Engineer: The binder, a nanobody, covers one face of a helix on its target, an RNA-binding protein from Pedobacter frigoris, along with the loop leading into that helix and parts of the nearby sheet. The sequence may be one domain of the protein.
Target sequence: MVKLHVVGFPSHFGEIELLELFSLYVIVDDLYFVTDRNTGLKLGYAFVGLKDEIAADRAIANINGSMIGRNKLKVSLAITRSSK
Starting nanobody sequence: QVQLVESGGGLVQAGGSLRLSCAASGSKYVPDVMGWYRQAPGKERELVAAILASGRNIYYADSVKGRFTISRDNAKNTVYLQMNSLKPEDTAVYYCAAYQKADLIVYWGQGTQVTVSS

Here is the predicted structure of the unmutated complex.
């Protein structure tokens, strides 16, 4: 599993909005929103789990830098993938 | 304006089955994503399953994978959740959700109670 770091989506976005976005290009295996451990509030970052680097490259190529209204998405490989 | 009407909830014994239905009305477009969330007492709402308009792109939460099946009928703007091998842990209010990308709006049903007794 390869994980992507996703930021820049509208603050009201939840799982099904991100699923719609990514599932146009790739199969989403896992989806996790980063939350404040004390309050449980979403921090505006998410991780998307994909099968392999081919899926990750496709997702980045099609989604990184794209616009949702005035919001610009940033999609990149997650730094912590060393757990393979 | 989209309205979602859920049905099929109820009380069932562990190991049993239920089928939830949710019809979307008032929309001239097929929703881009339809899905089911659930919220148990004292827990946060969680996504259970979602299905895109193509019908081919499906997501399941790990806790229901292999037991629940989501499907949709685009002609009726209706999403279904077949719930098999039900466990007490599946007890929750189940909410239908529909997402329209063009408006960036998620529409919610009122929720239907599913109670699984041992």
């Amino acid at each position: 599993m390869v994980k992507l770091h996703v930021v820049g989506f509208p603050s009201h976005f939840g799982e099904i909005e991100l699923l719609e976005l990514f599932s146009l290009y790739v199969i989403v295996d896992d989806l996790y929103f980063v939350t404040d451990r004390n309050t449980g509030l979403k921090l505006g970052y998410a991780f998307v789990g994909l099968k392999d680097e081919i899926a990750a490259d496709r997702a980045i190529a099609n989604i990184n830098g794209s616009m949702i209204g005035r919001n610009k998405l940033k999609v990149s490989l997650a730094i912590t993938r060393s757990s393979k | 304006q989209v309205q979602l009407v859920e049905s099929g909830g109820g009380l069932v014994q562990a190991g049993g089955s239920l089928r939830l239905s949710c019809a979307a009305s008032g929309s001239k477009y097929v929703p881009d994503v339809m899905g089911w969330y659930r919220q148990a007492p004292g827990k946060e709402r969680e996504l259970v399953a979602a299905i895109l308009a193509s019908g081919r792109n499906i997501y399941y939460a790990d806790s229901v994978k292999g037991r629940f099946t989501i499907s949709r009928d685009n002609a009726k703007n209706t999403v279904y959740l077949q719930m098999n091998s039900l466990k007490p842990e599946d007890t929750a209010v189940y909410y239908c959700a529909a997402y329209q990308k063009a408006d960036l709006i998620v529409y919610w049903g009122q929720g239907t109670q599913v109670t699984v007794s041992s």
What does that surface offer?

Analyst: A mix of grease and negative charge. The target's helix presents Glu15, Ile16, Glu17, Leu19 and Glu20, with Ser23 further along. Phe13 in the preceding loop and Ile68 in a strand add a second oily patch. The binder meets the helix with all three CDRs and some framework residues. Everything here, structures and outcomes alike, is computed: none of these binders has been made or tested in a laboratory.

Engineer: Start with CDR1. The first mutant is V33A. What does Val33 do before the change?

Analyst: Val33 lies against the target's Ile16 and Glu20. The mutation brings a predicted gain, so V33A enters the current lead. Ala33 still touches both residues, and the binder's Asp32 now rests on Glu20 while Tyr37 hydrogen-bonds to the backbone of Ile16. Probably the smaller side chain lets its neighbors settle closer.

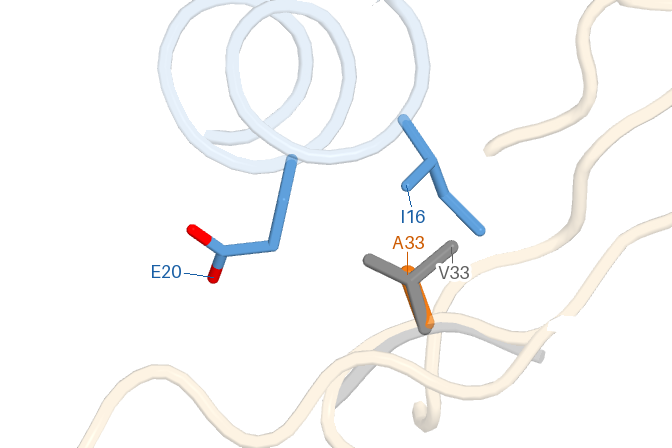
V33A, with the old side chain in gray, the new one in orange, and the target's Ile16 and Glu20 in blue. In every panel, a dashed line is a polar contact in that particular model; a bond that most other predictions lack is treated as absent in the text.

Engineer: Next comes a triple mutant, M34Y/Y99F/L104R. Met34 in CDR1 makes only marginal contact with Ile16. In CDR3, Tyr99 covers Glu17 and Glu20, while Leu104 sits on Phe13 and Ile68 and its backbone hydrogen-bonds to His12. How does it fare?

Analyst: It ranks far lower in the predictions, and the lead stands. The model cannot settle on where this binder sits, so there are no new contacts to read. Putting a charged arginine among oily neighbors is a plausible problem, but the three mutations came together and none can be blamed alone.

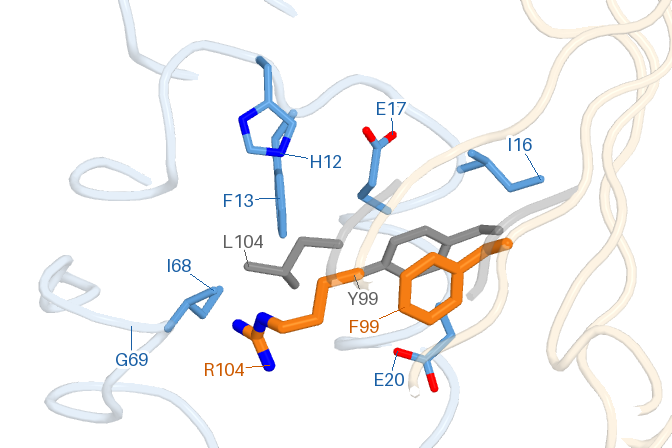
Y99F and L104R, laid onto the earlier design's pose, near the target's Phe13, Glu17, Glu20 and Ile68.

Engineer: Another CDR1 set: D32Q/A33D/G35E. Asp32 and Ala33 both touch Glu20, Ala33 also touches Ile16, and Gly35 only grazes Ile16.

Analyst: The calculation strongly disfavors it, again without a trustworthy placement on the target. Two of the mutations add acids close to a helix already rich in glutamate, so repulsion may contribute. How much each mutation matters stays open.

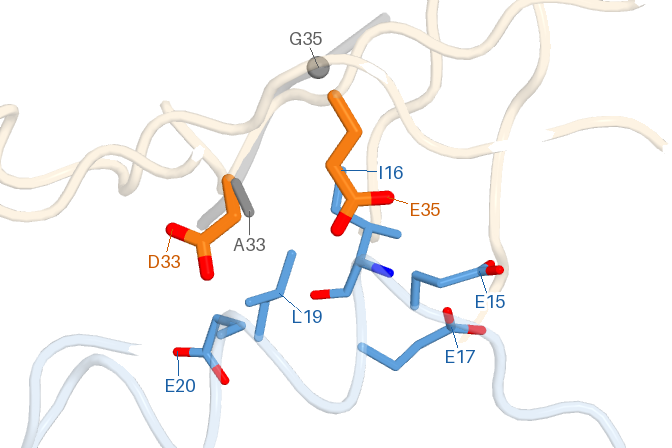
A33D and G35E, laid onto the earlier design's pose, near the target's Glu15, Ile16 and Glu20.

Engineer: Now a single mutation in CDR3, Y99G, which strips the side chain from the residue lying over Glu17 and Glu20.

Analyst: This one is predicted to destabilize the complex severely, and the current lead is unchanged. The binder no longer has a dependable modelled position. Since only residue 99 changes, the loss can be assigned to it; the likely reason is that glycine has no side chain with which to cover the helix.

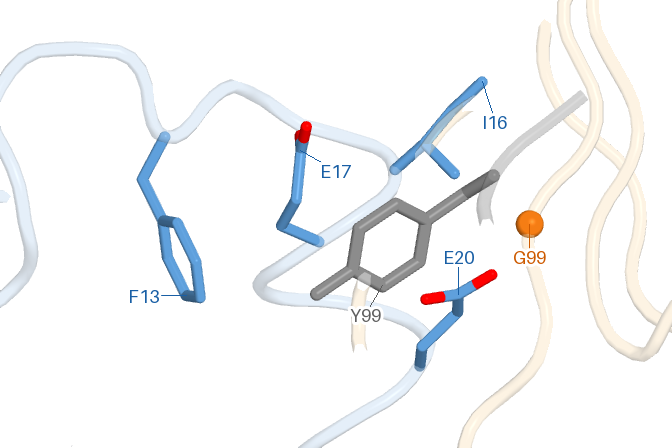
Y99G, near the target's Phe13, Ile16, Glu17 and Glu20.

Engineer: What about A97V, at the start of CDR3? Ala97 has just a slight contact with Ile16.

Analyst: There is essentially no predicted change, and the lead stays as it is. Val97 has the same slight contact. A little extra bulk at the edge of the interface seems to be neither help nor harm.

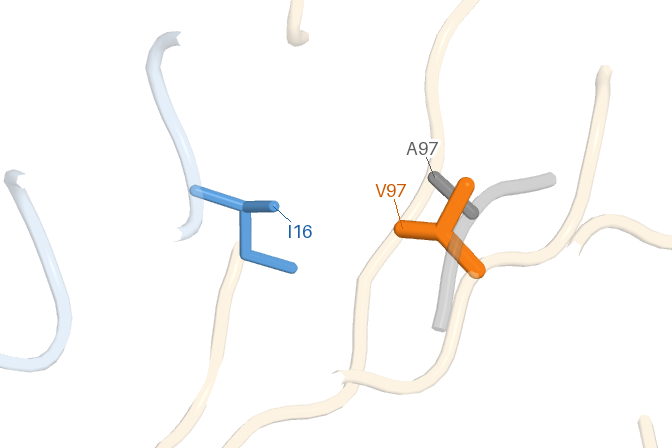
A97V, near the target's Ile16.

Engineer: Back to Leu104, this time alone: L104D. The leucine rests on Phe13 and Ile68, with its backbone bonded to His12.

Analyst: A predicted loss, plain rather than drastic, so leucine stays. Asp104 turns to His12, touching it and hydrogen-bonding to it, but the contacts with Phe13 and Ile68 are gone. Gaining a polar partner apparently does not repay the loss of oily contact.

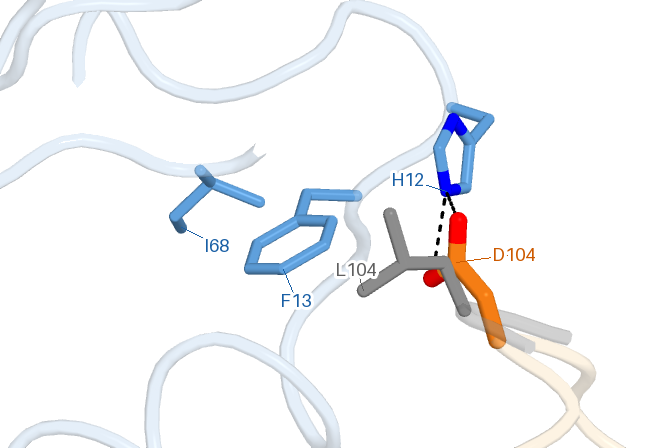
L104D, near the target's His12, Phe13 and Ile68.

Engineer: And L104H at the same position, a larger side chain that carries a ring?

Analyst: The modelled interface deteriorates much further, and the mutation is dropped. His104 keeps only a faint contact with His12, and elsewhere the binder's Lys101 lets go of Glu20. Histidine, being more polar than leucine, likely makes a poor substitute beside Phe13 and Ile68.

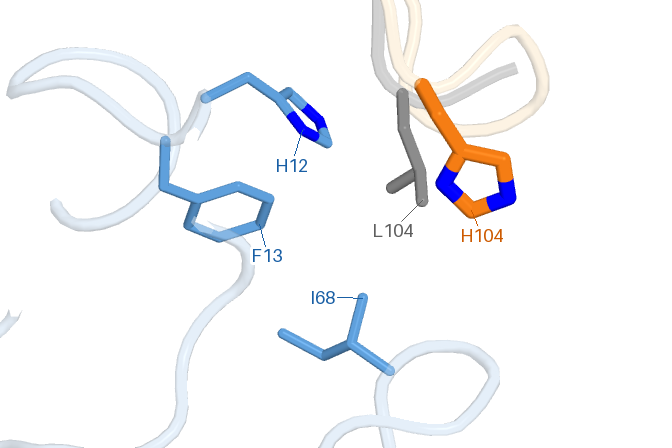
L104H, near the target's His12, Phe13 and Ile68.

Engineer: The next mutant spans two loops: L52N/A53R/Y99F. In CDR2, Leu52 touches Glu20 and Ser23, while Ala53 has no steady contact. Tyr99 lies over Glu17 and Glu20.

Analyst: The trio is favored by the calculation, and all three mutations join V33A in the current lead. Asn52 now meets Leu19 and Ser23, the backbone of Arg53 hydrogen-bonds to Glu20, and Phe99 reaches Phe13 and Ile16 as well as both glutamates. Phenylalanine's fully oily ring plausibly suits those new neighbors, though the gain belongs to the set, not to any one member.

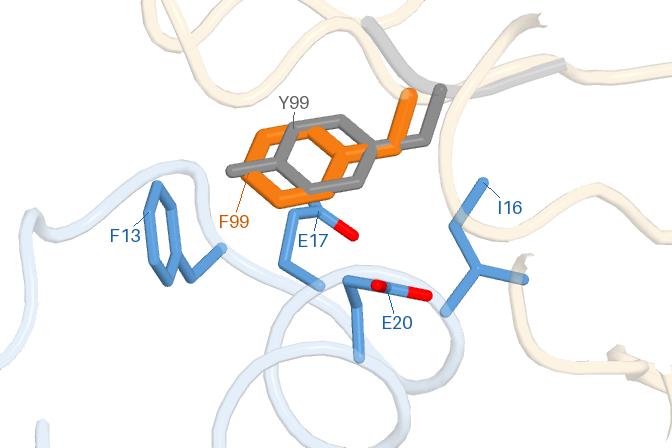
Y99F, near the target's Phe13, Ile16, Glu17 and Glu20.

Engineer: Still in CDR2, consider R56G. Arg56 just brushes the target's Ile27.

Analyst: A large predicted loss, and the lead keeps its arginine. The model loses confidence in the whole placement. So slight a contact doesn't explain a drop of this size, and the cause remains unclear.

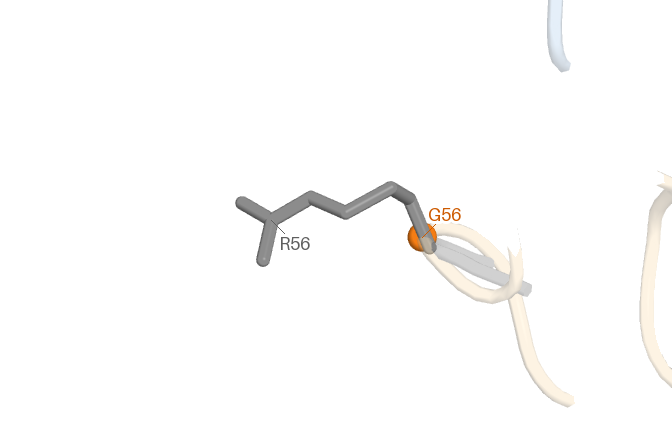
R56G, laid onto the earlier design's pose, with no target residue close enough to be drawn.

Engineer: Then D32H/N52Y/V106L, one mutation in each CDR. Asp32 touches Glu20, Asn52 touches Leu19 and Ser23, and Val106 lies against Ile16 and Glu17.

Analyst: It ranks far lower by prediction and is set aside. No reliable pose emerges, so the new side chains' contacts are unknown. Tyrosine is much bulkier than asparagine and might crowd its site, but with three mutations at once that is only a possibility.

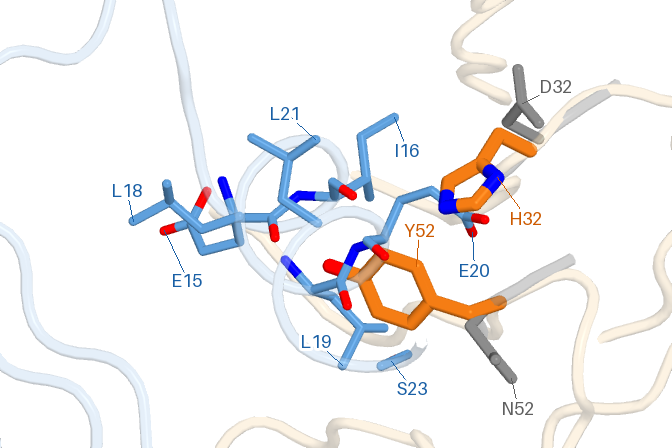
D32H and N52Y, laid onto the earlier design's pose, near the target's Leu19, Glu20 and Ser23.

Engineer: Residue 99 again, now F99K. Phe99 touches Phe13, Ile16, Glu17 and Glu20, and a lysine would face two acids there.

Analyst: Even so, the complex is predicted to be heavily destabilized, with no clear binding position, and Phe99 remains. Opposite charge near the glutamates does not appear to make up for losing an oily ring next to Phe13 and Ile16.

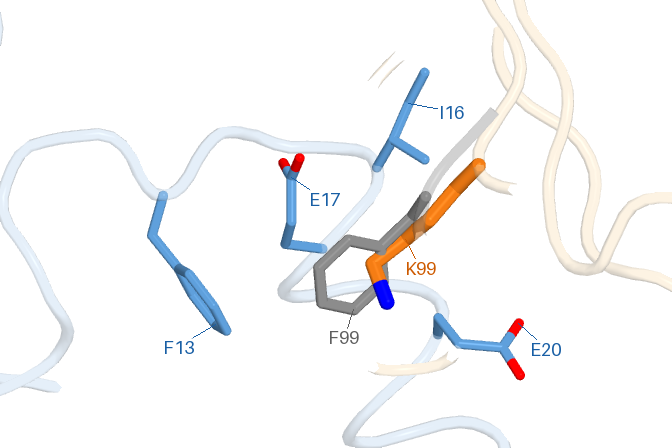
F99K, near the target's Phe13, Ile16, Glu17 and Glu20.

Engineer: F99L keeps the oily character but gives up the ring. Does that serve?

Analyst: No, the predicted loss is again large, and the lead holds. Leu99 still touches Ile16, Glu17 and Glu20 but misses Phe13. The backbone bond from Leu104 to His12 also disappears. Leucine is smaller and not aromatic, which suggests that greasiness alone is not enough here.

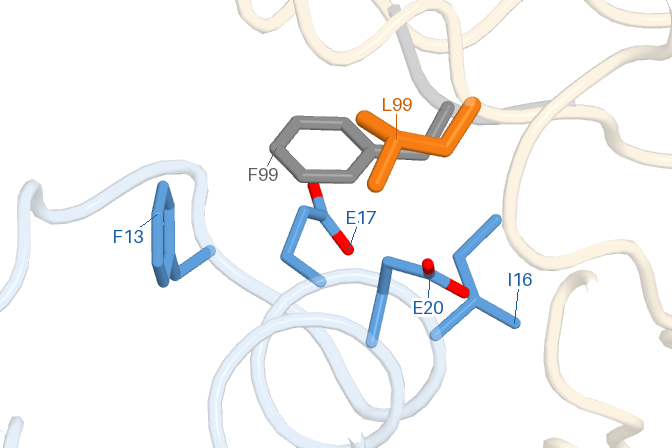
F99L, near the target's Phe13, Ile16, Glu17 and Glu20.

Engineer: In CDR1, A33M tries a longer oily side chain. Ala33 now touches Ile16 and Glu20, and its backbone hydrogen-bonds to Glu20.

Analyst: The mutant ranks lower in the calculation, by a plain margin, so alanine stays. Met33 actually gains contact with Leu19, yet its backbone bond to Glu20 goes, as do Asn52's contacts and Arg53's backbone bond. The added bulk probably pushes the neighboring CDR2 out of place.

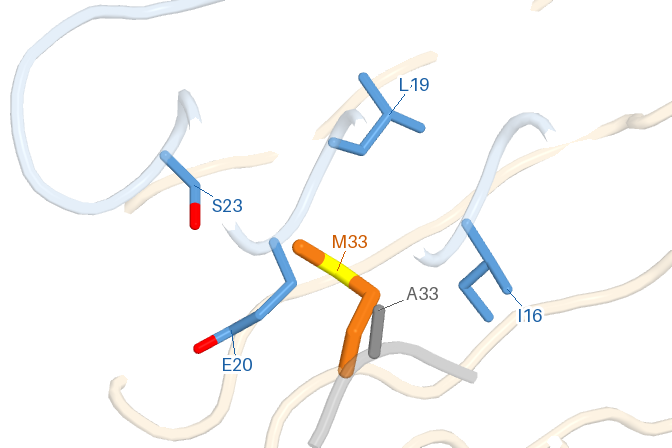
A33M, near the target's Ile16, Leu19, Glu20 and Ser23.

Engineer: And A33K, which puts a positive charge beside Glu20?

Analyst: That is strongly disfavored by the calculation, and no convincing pose is left to examine. The current lead is untouched. The attraction expected between lysine and glutamate seems to count for less than the size of the side chain at this tight spot.

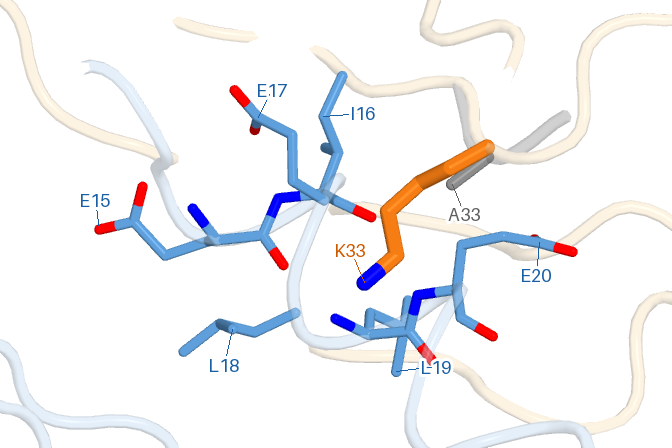
A33K, laid onto the earlier design's pose, near the target's Ile16, Leu19 and Glu20.

Engineer: Q100W changes a CDR3 residue with no steady contact to the target. Does a large aromatic find something to hold?

Analyst: It doesn't; a large loss is predicted, and Gln100 stays. Trp100 touches nothing steadily either, while Ala33 loses its contacts with Ile16 and Glu20. The bulky ring may disturb the binder's own loops, though the contacts show only the result.

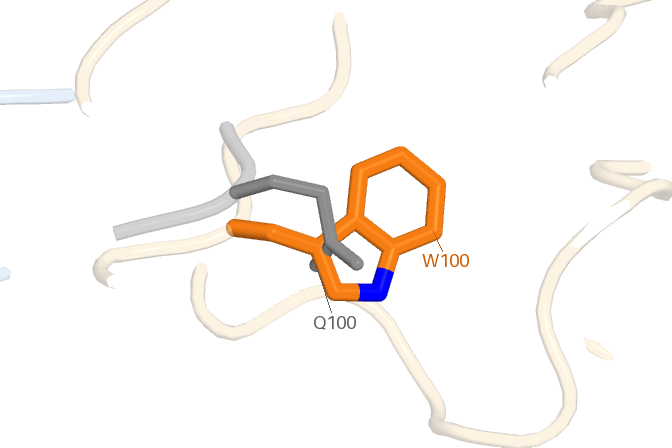
Q100W, with no target residue close enough to be drawn.

Engineer: D32E is a subtle one: the same charge on a longer side chain. Asp32 already sits against Glu20, acid beside acid.

Analyst: The modelled interface still deteriorates, plainly but not drastically, and aspartate is kept. Glu32 goes on touching Glu20, and Tyr37 even adds contact with Ile16, so the contact list does not account for the loss. The extra length beside a like charge may be what hurts.

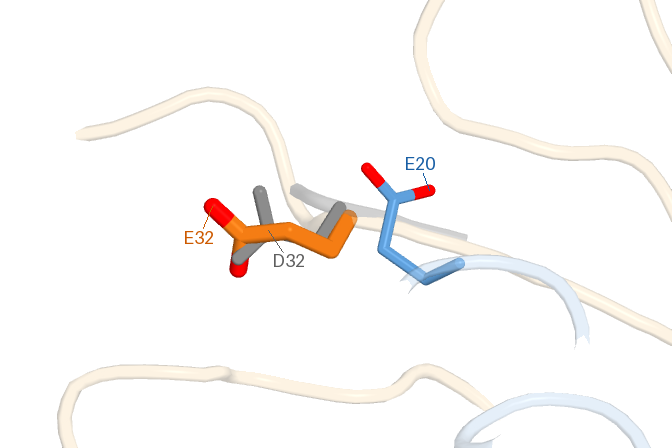
D32E, near the target's Glu20.

Engineer: Last in CDR3, V106T. Val106 lies against Ile16 and Glu17.

Analyst: This mutation is predicted to stabilize the complex, and it joins the lead. Thr106 gives up Ile16 but hydrogen-bonds to Glu17 while still touching it, and the binder's Ala50 picks up contact with Ile16. A small side chain that can hydrogen-bond likely suits an acidic neighbor better than a purely oily one.

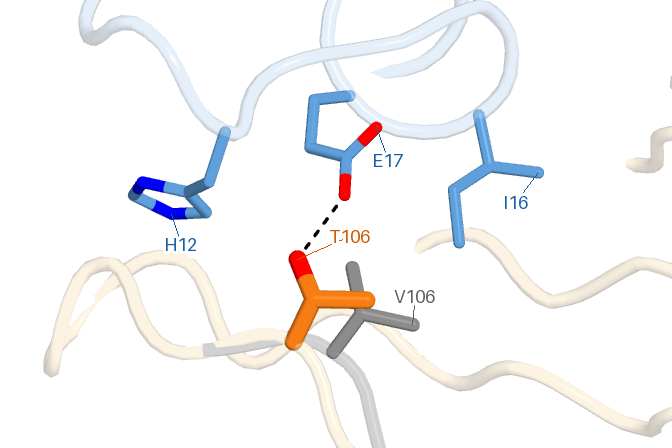
V106T, near the target's His12, Ile16 and Glu17.

Engineer: So which design ends up on top?

Analyst: The one carrying V33A, L52N, A53R, Y99F and V106T, with a large predicted gain over the start and a confidently modelled interface.
Final nanobody sequence: QVQLVESGGGLVQAGGSLRLSCAASGSKYVPDAMGWYRQAPGKERELVAAINRSGRNIYYADSVKGRFTISRDNAKNTVYLQMNSLKPEDTAVYYCAAFQKADLITYWGQGTQVTVSS

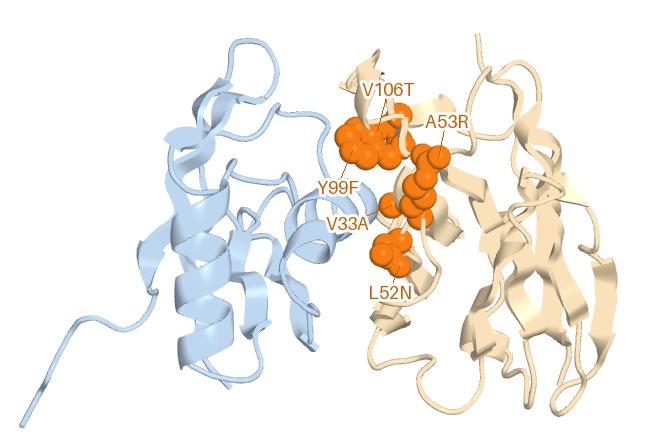
The whole final complex, with the target in pale blue, the binder in pale orange, and the side chains that differ from the start as orange spheres.

Engineer: What does this target want from a binder?

Analyst: Above all, the predictions favor an aromatic side chain at 99, over Phe13, Ile16 and the glutamates. Glycine, lysine and leucine all fail there by a wide margin; phenylalanine is in the lead, though its edge over tyrosine was never isolated. Position 104 wants an oily leucine against Ile68 and near Phe13; aspartate and histidine both cost it.

Position 33 wants to be small: alanine beats valine, while methionine and lysine lose. At 106, threonine's bond to Glu17 beats valine's oily contact. Aspartate at 32 does better than glutamate, despite the like charge nearby.

Other points are less certain. Asn52 and Arg53 arrived together with Phe99, so their separate worth is unknown. Arg56 and Gln100 are best left alone, even though their own contacts do not show why. Tyr37, bonding to Glu15, and Tyr59, bonding to Asp30 and the backbone of Leu31, look useful in the final model but were never varied.

What the predictions advise against is bulk at 33, polar or charged groups at 104, loss of the ring at 99, and trusting opposite charge alone to win over the acidic helix.